Designing a minibinder for an Enterococcus oxidoreductase

The target is a short chain dehydrogenase/reductase family oxidoreductase from Enterococcus.

Target sequence: MLKDYIVLITGATSGIGLATTKEFLDQGATVIGIGRNFSRTKDLGENFLPFKCDVTDEEQIKAAVVFAQEKFGRLDSLICNAGSAIVGTVEKC

Starting binder: PPPPFFFPFLFPRARGSSRDRAEAANRRLFAALRLFQEAARRGDRRSARNARRELRRIFRENAPFFGPPAAEVFEILDRVLERFI

Predicted complex (target, then binder):
């Protein structure tokens, strides 16, 4: 069970990212879902927080992390399901 | 300068464990996950299975360096990945 766990997932609105999001929500986590179209996520409940973001734009990813810190005071996991921008930021391009 | 505001990580470091080991393990996990995603995207089931096997090996070898509930989070991710092979 992942109650009170705060997870940010990139590519959260389709494919592997959406499936992962649903599983984390089922385990009681709060998911900040990074994507561009949230039509497939409308019924995921109040613990799913859509955050529109271009994953290739480092500043928008930073804004999503800041959002998590300001709203919850923590971010427990960041799952890079789409794009490589997050890895590039950490490893320096 | 300080590290970037955020680190891409699958799992936070366990309190009291080596930061360098946890960061290195997270980098390897990210690399293996990206390999899985690319293989699955192109329908390459053999490469996808290999990447998933590598993810499991990396996590198992480095689990002591991650905080709770890393094992539960990893099992969820692994279960999802299996569905895409």
């Amino acid at each position: 069970m992942l109650k009170d766990y705060i997870v940010l997932i990139t590519g959260a609105t389709s494919g592997i990212g959406l499936a992962t999001t649903k599983e984390f929500l089922d385990q009681g986590a709060t998911v900040i879902g990074i994507g561009r179209n949230f039509s497939r996520t409308k019924d995921l409940g109040e613990n799913f927080l859509p955050f529109k973001c271009d994953v290739t734009d480092e500043e928008q990813i930073k804004a999503a992390v800041v959002f998590a810190q300001e709203k919850f005071g923590r971010l427990d996991s960041l799952i890079c399901n789409a794009g490589s921008a997050i890895v590039g930021t950490v490893e320096k391009c | 300068p300080p590290p970037p505001f955020f680190f891409p990580f699958l799992f936070p470091r366990a309190r009291g464990s080596s930061r360098d080991r946890a960061e290195a393990a997270n980098r390897r996990l990210f690399a293996a996950l990206r390999l899985f995603q690319e293989a699955a995207r192109r329908g390459d089931r053999r490469s996808a299975r290999n990447a998933r096997r590598e993810l499991r090996r990396i996590f198992r070898e480095n689990a002591p360096f991650f905080g709770p509930p890393a094992a539960e989070v990893f099992e969820i991710l692994d279960r999802v990945l299996e569905r895409f092979i």

All structures and binding outcomes here are computed predictions, and none comes from an experiment.

Does V80Q+R83M damage the interface? Yes, predicted binding suffers, and the starting design remains the baseline. The binder's Val80 packs against target Ala19, Thr20 and Glu23, while its Arg83 forms a salt bridge with Glu23. Polar glutamine only grazes this helix, and uncharged methionine finds no stable partner. The binder shifts, and either loss could be responsible.

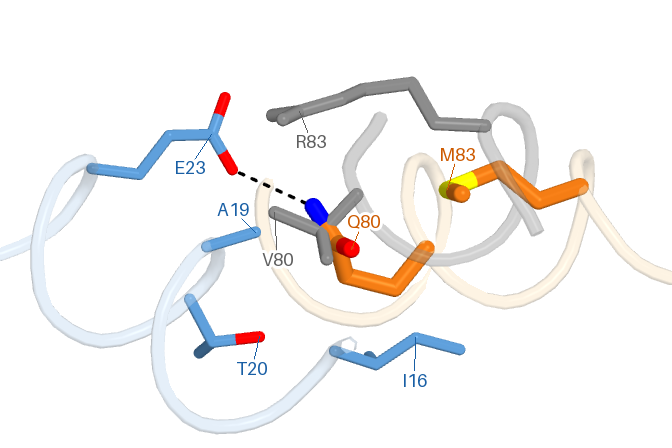
V80Q+R83M beside target Ile16, Ala19, Thr20 and Glu23, with old side chains gray, new ones orange and target residues blue. Here and below, any dashes link polar atoms that lie close in one sampled model; the description keeps to bonds found in a majority of the models.

Does L10Y+F84L undermine what the baseline does well? Yes, it is predicted to. Binder Leu10 hydrogen-bonds through the backbone with target Ser77 and rests on Ile79, while binder Phe84 covers target Gly15, Ile16 and Ala19. The mutant cannot be placed reliably, so contacts cannot explain the result.

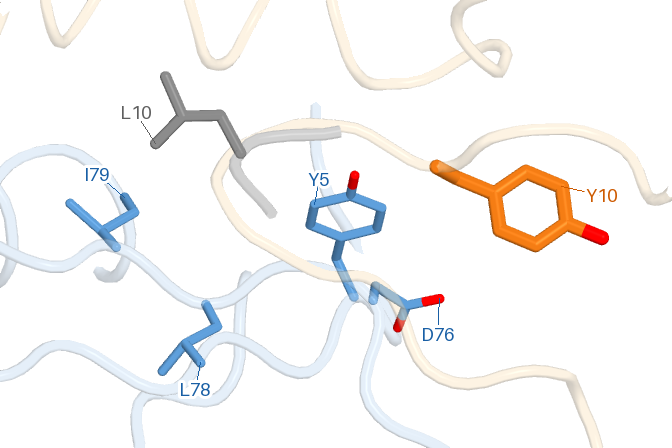
L10Y, overlaid on the baseline pose, near target Tyr5, Asp76, Leu78 and Ile79.

Should F30W+V80H be considered a gain-of-binding mutant? No, it is expected to lose binding. Binder Phe30 originally lies against target Cys80 and Val87. Both new side chains are larger and could crowd their sites, but the mutant's position is too uncertain to tell.

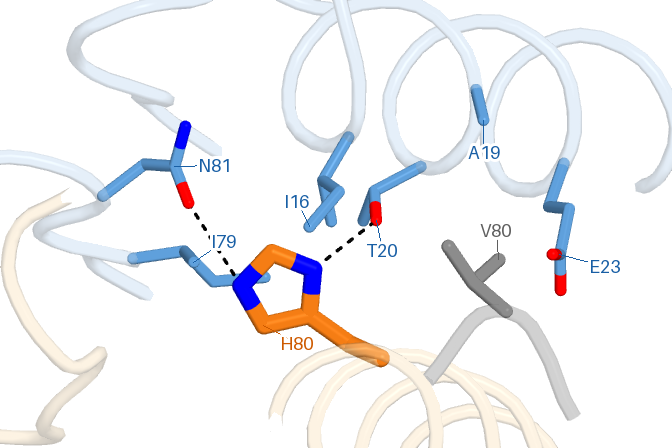
V80H with target Ile16, Ala19, Thr20 and Glu23.

Up, down or flat: how does L10W+F84V affect binding? Down, as modelled. In a shifted pose, binder Trp10 lies along target Asp76, Ser77 and Leu78, with a backbone hydrogen bond to Leu78. Binder Val84 retains only target Ile16, suggesting that valine is too small to cover the patch that phenylalanine spans.

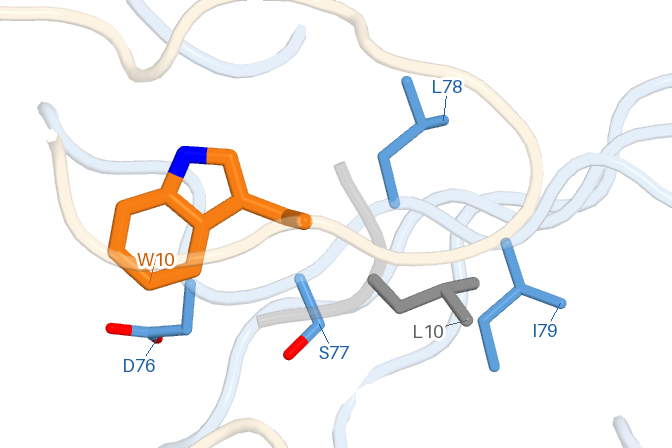
L10W with target Asp76, Ser77, Leu78 and Ile79.

Is F9Y+E72I harmful to the interface? Yes, binding likely suffers. Binder Phe9 only brushes target Leu78, whereas tyrosine packs on Leu78, Val87 and Glu91 and hydrogen-bonds to Leu78 and Glu91. However, isoleucine at binder position 72 loses glutamate's hydrogen bond to the target's Met1 backbone. The binder also moves, losing its Leu10 contacts and the packing of its Phe30 on target Cys80. These losses may outweigh the gains.

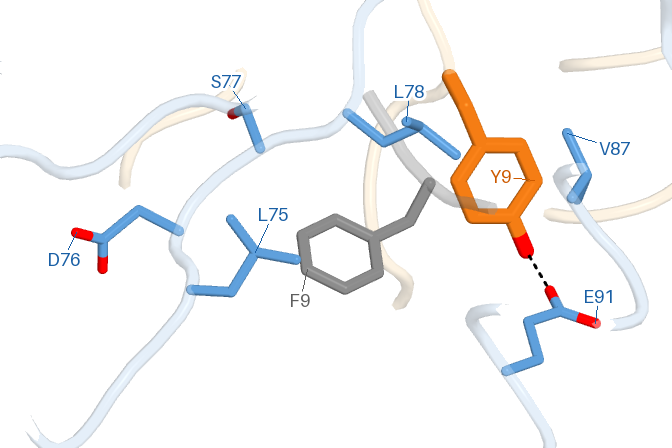
F9Y with target Ser77, Leu78, Val87 and Glu91.

Does P69W+I76Y erode the baseline's strengths? Yes, predicted binding falls sharply. Binder Pro69 sits on target Tyr5, and binder Ile76 nestles among target Leu2, Glu23, Phe24 and Gln27. Large aromatic rings may not fit here, though without a trustworthy pose neither substitution can be singled out.

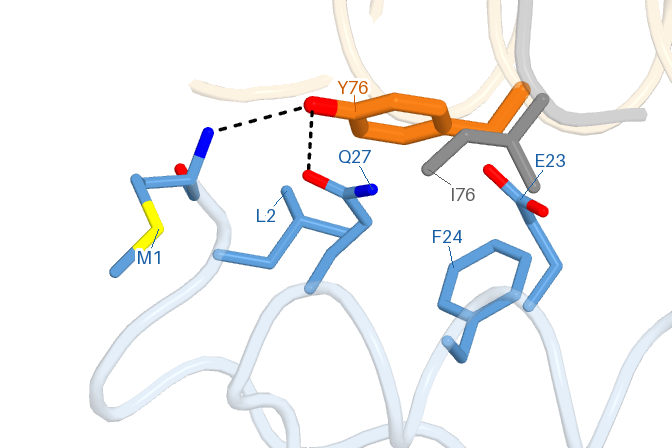
I76Y with target Leu2, Glu23, Phe24 and Gln27.

Does L33R+L81F count as a gain in binding? No, the prediction is a loss. Binder Leu33 lightly touches target Ile79 and Cys80, and binder Leu81 packs on target Ile16. Neither replacement holds a contact, and the displaced binder loses its Leu10 contacts too. Charge and extra bulk may be poor matches for these largely nonpolar spots.

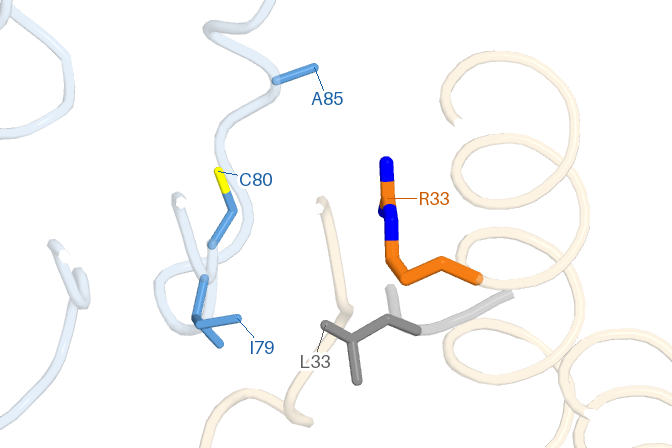
L33R near target Ile79, Cys80 and Ala85.

Does P3L+P69R send binding up, down or nowhere? Up, by prediction, and this mutant becomes the baseline. Binder Arg69 keeps proline's contact with target Tyr5, adds packing on Leu2 and hydrogen-bonds to the Met1 backbone. Arginine's long stem and polar tip seem suited to this mix of side chains and exposed backbone. Binder Arg34 also gains a hydrogen bond to the target's Gly83 backbone. Binder position 3 has no lasting contact either way, although an indirect contribution remains possible.

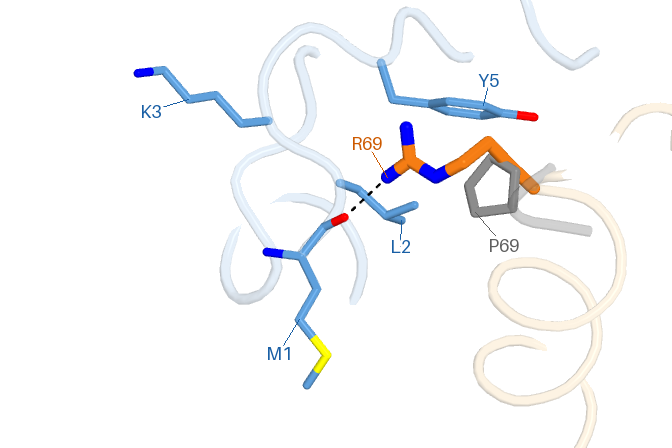
P69R with target Met1, Leu2, Lys3 and Tyr5.

Does F5I+F84H damage the interface? Yes, it likely does. In the new baseline, binder Phe5 packs on target Val87 and pairs its backbone with Gly88, while isoleucine merely skims Ser77. Binder His84, smaller and more polar than phenylalanine, keeps target Ile16 but gives up Gly15 and Ala19, just as valine does. The pose changes, and the binder's Arg34 hydrogen bond disappears.

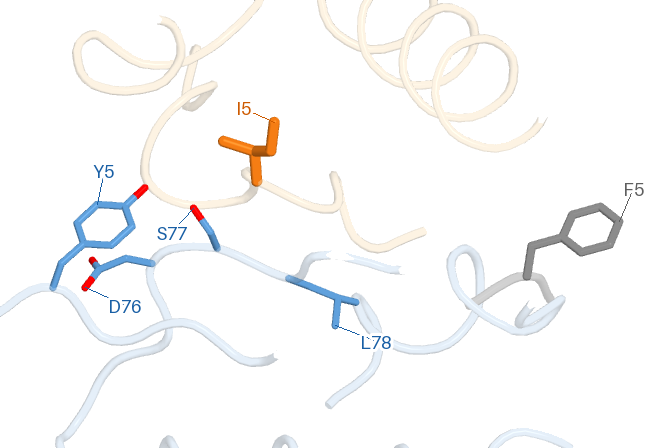
F5I, with the baseline binder overlaid on the new pose, near target Tyr5, Asp76, Ser77 and Leu78.

Does L3V+E72R undermine the baseline? No, predicted binding roughly keeps pace, and the substitutions are not carried forward. Binder Val3 reaches target Ile86, and binder Arg72 adds target Tyr5 to the existing Leu2 contact. As the pose shifts, binder Arg69 leaves target Met1 and Leu2 for a salt bridge with Asp76, close to the similarly charged Arg74. Gains and losses appear to cancel.

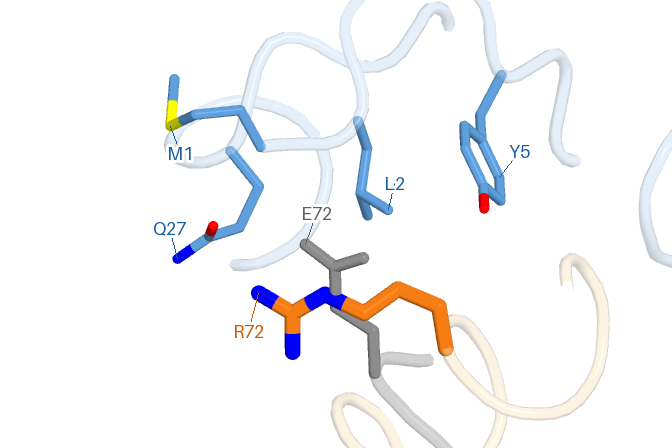
E72R with target Met1, Leu2, Tyr5 and Gln27.

Is F6Y+F36V a gain-of-binding mutant? No, modelled binding weakens. Binder Phe6 packs against target Leu78, Ile86 and Gly88 and pairs its backbone with Ile86. Tyrosine, in a shifted pose, just grazes target Val90, perhaps because its hydroxyl suits that nonpolar setting poorly. The shorter valine at binder position 36 also loses phenylalanine's contact with target Ile16.

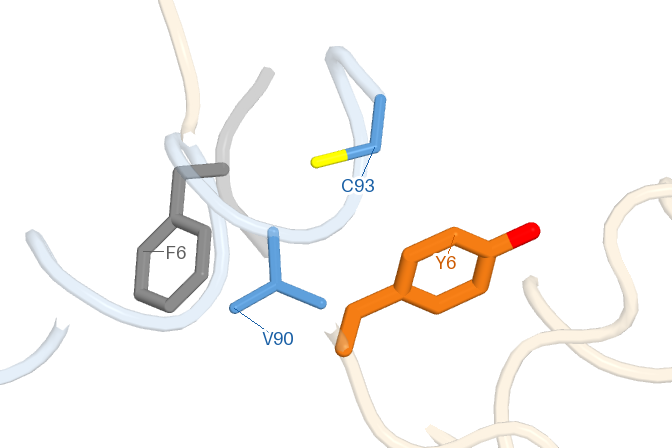
F6Y, with the baseline binder overlaid on the new pose, near target Val90 and Cys93.

Up, down or flat: what does R34G+R69A do to binding? Down, in the prediction. Binder Gly34 has no side chain to reach the target's Gly83 backbone, and binder Ala69 retains only target Tyr5, losing Leu2 and the Met1 hydrogen bond. Both arginines' bonds to the target backbone are gone and the binder shifts, so their separate importance is unclear.

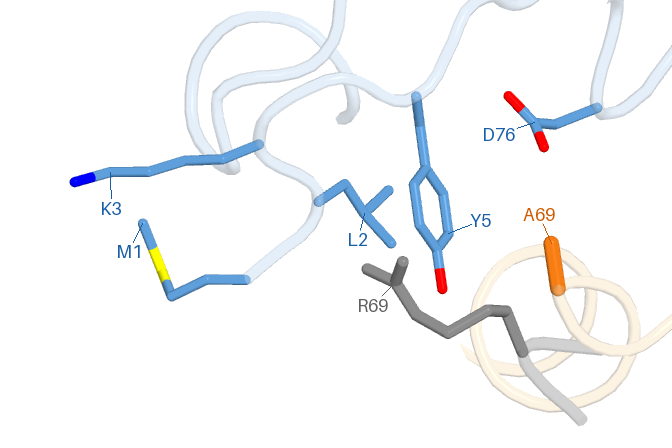
R69A with target Met1, Leu2, Lys3 and Tyr5.

Does F36M+R69E hurt the interface? Yes, binding is expected to suffer. Binder Glu69 still packs on target Leu2 and Tyr5, but its carboxylate cannot donate a hydrogen bond to the backbone as arginine does. Binder Met36, like valine, misses target Ile16, hinting that the ring matters there. The pose also shifts, breaking the binder's Phe30 and Arg34 contacts with target Cys80 and Gly83.

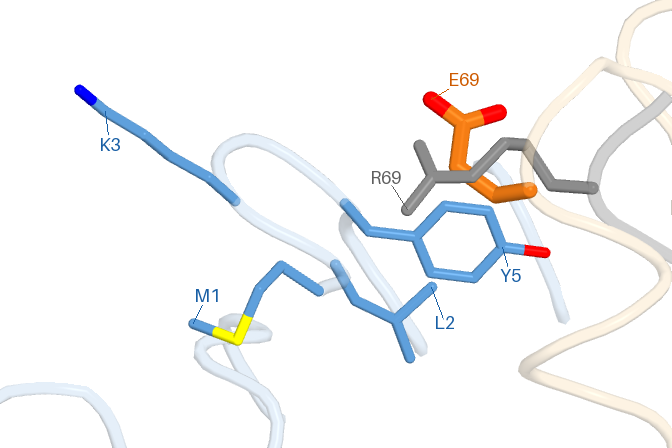
R69E with target Met1, Leu2, Lys3 and Tyr5.

Does P1S+F59Y undermine what the baseline does well? No, it is predicted to build on it, and becomes the new baseline. Neither position holds a contact with the target before or after, so the cause is unclear. Elsewhere, binder Pro8 gains target Val87, binder Phe9 gains target Ser77, and binder Phe6 releases target Ile86. The backbone hydrogen bond from binder Arg69 moves from target Met1 to Lys3.

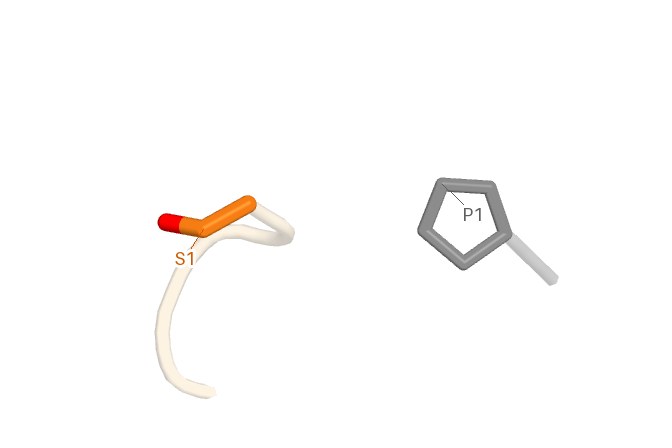
P1S, with the baseline binder overlaid on the new pose and no target residue near enough to draw.

Should F5S+R79K be considered a gain in binding? No, computed binding declines. Binder Phe5 has no persistent contact in this baseline, and serine only brushes target Cys93. Binder Lys79 preserves arginine's salt bridge with target Glu23. These contacts explain little, though binder Leu81 does lose its packing on target Ile16.

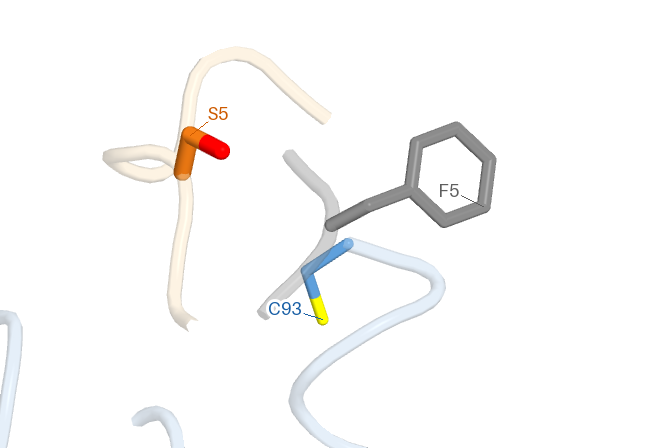
F5S, with the baseline binder overlaid on the new pose, near target Cys93.

Is binding up, down or flat with R34Q+E38R? Down, as predicted, so the baseline stands. Binder Gln34 trades arginine's hydrogen bond to target Gly83 for glancing contacts from Cys80 to Gly83. Like glycine, it may lack the reach for that bond. Binder position 38 stays out of contact, while binder Phe9 and Arg69 lose their links to target Leu78 and Lys3, respectively.

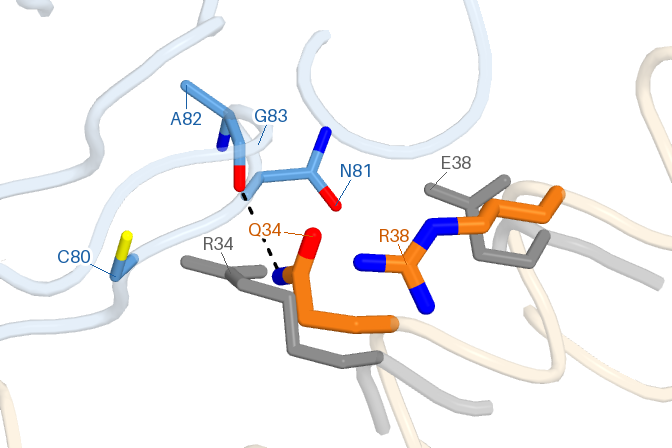
R34Q+E38R with target Cys80, Asn81, Ala82 and Gly83.

Which design is best overall? The one carrying P1S+P3L+F59Y+P69R, which is predicted to bind far better than the starting design, with a confidently modelled interface.

Final binder: SPLPFFFPFLFPRARGSSRDRAEAANRRLFAALRLFQEAARRGDRRSARNARRELRRIYRENAPFFGPRAAEVFEILDRVLERFI

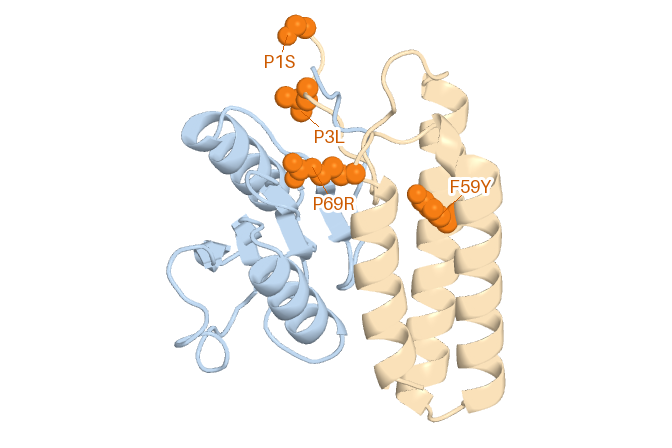
The final complex, with the target pale blue, the binder pale orange and side chains that differ from the start as orange spheres.

What does this target want from a binder? The predictions favor nonpolar cover for the target helix around Ile16, supplied by binder Phe36, Val80, Leu81 and Phe84. Binder Val73 and Ile76 extend that cover to target Phe24, and positive side chains at binder positions 79 and 83 pair with target Glu23.

They also favor long hydrogen-bond donors, with binder Arg69 at the target's N-terminus and binder Arg34 at target Gly83, alongside binder Gln37 bonding to target Asn81. The binder's hydrophobic loop from Phe6 to Leu10, together with its Phe30, covers target Ser77 to Cys80, Val87 and Thr89.

Because every mutant carries two substitutions, individual preferences remain inferences. The predictions argue against replacing the binder's phenylalanines at 36 and 84 with smaller or more polar residues, putting larger polar side chains at 80, adding aromatic bulk at 69 and 76 together, or giving up the arginines at 34 and 69.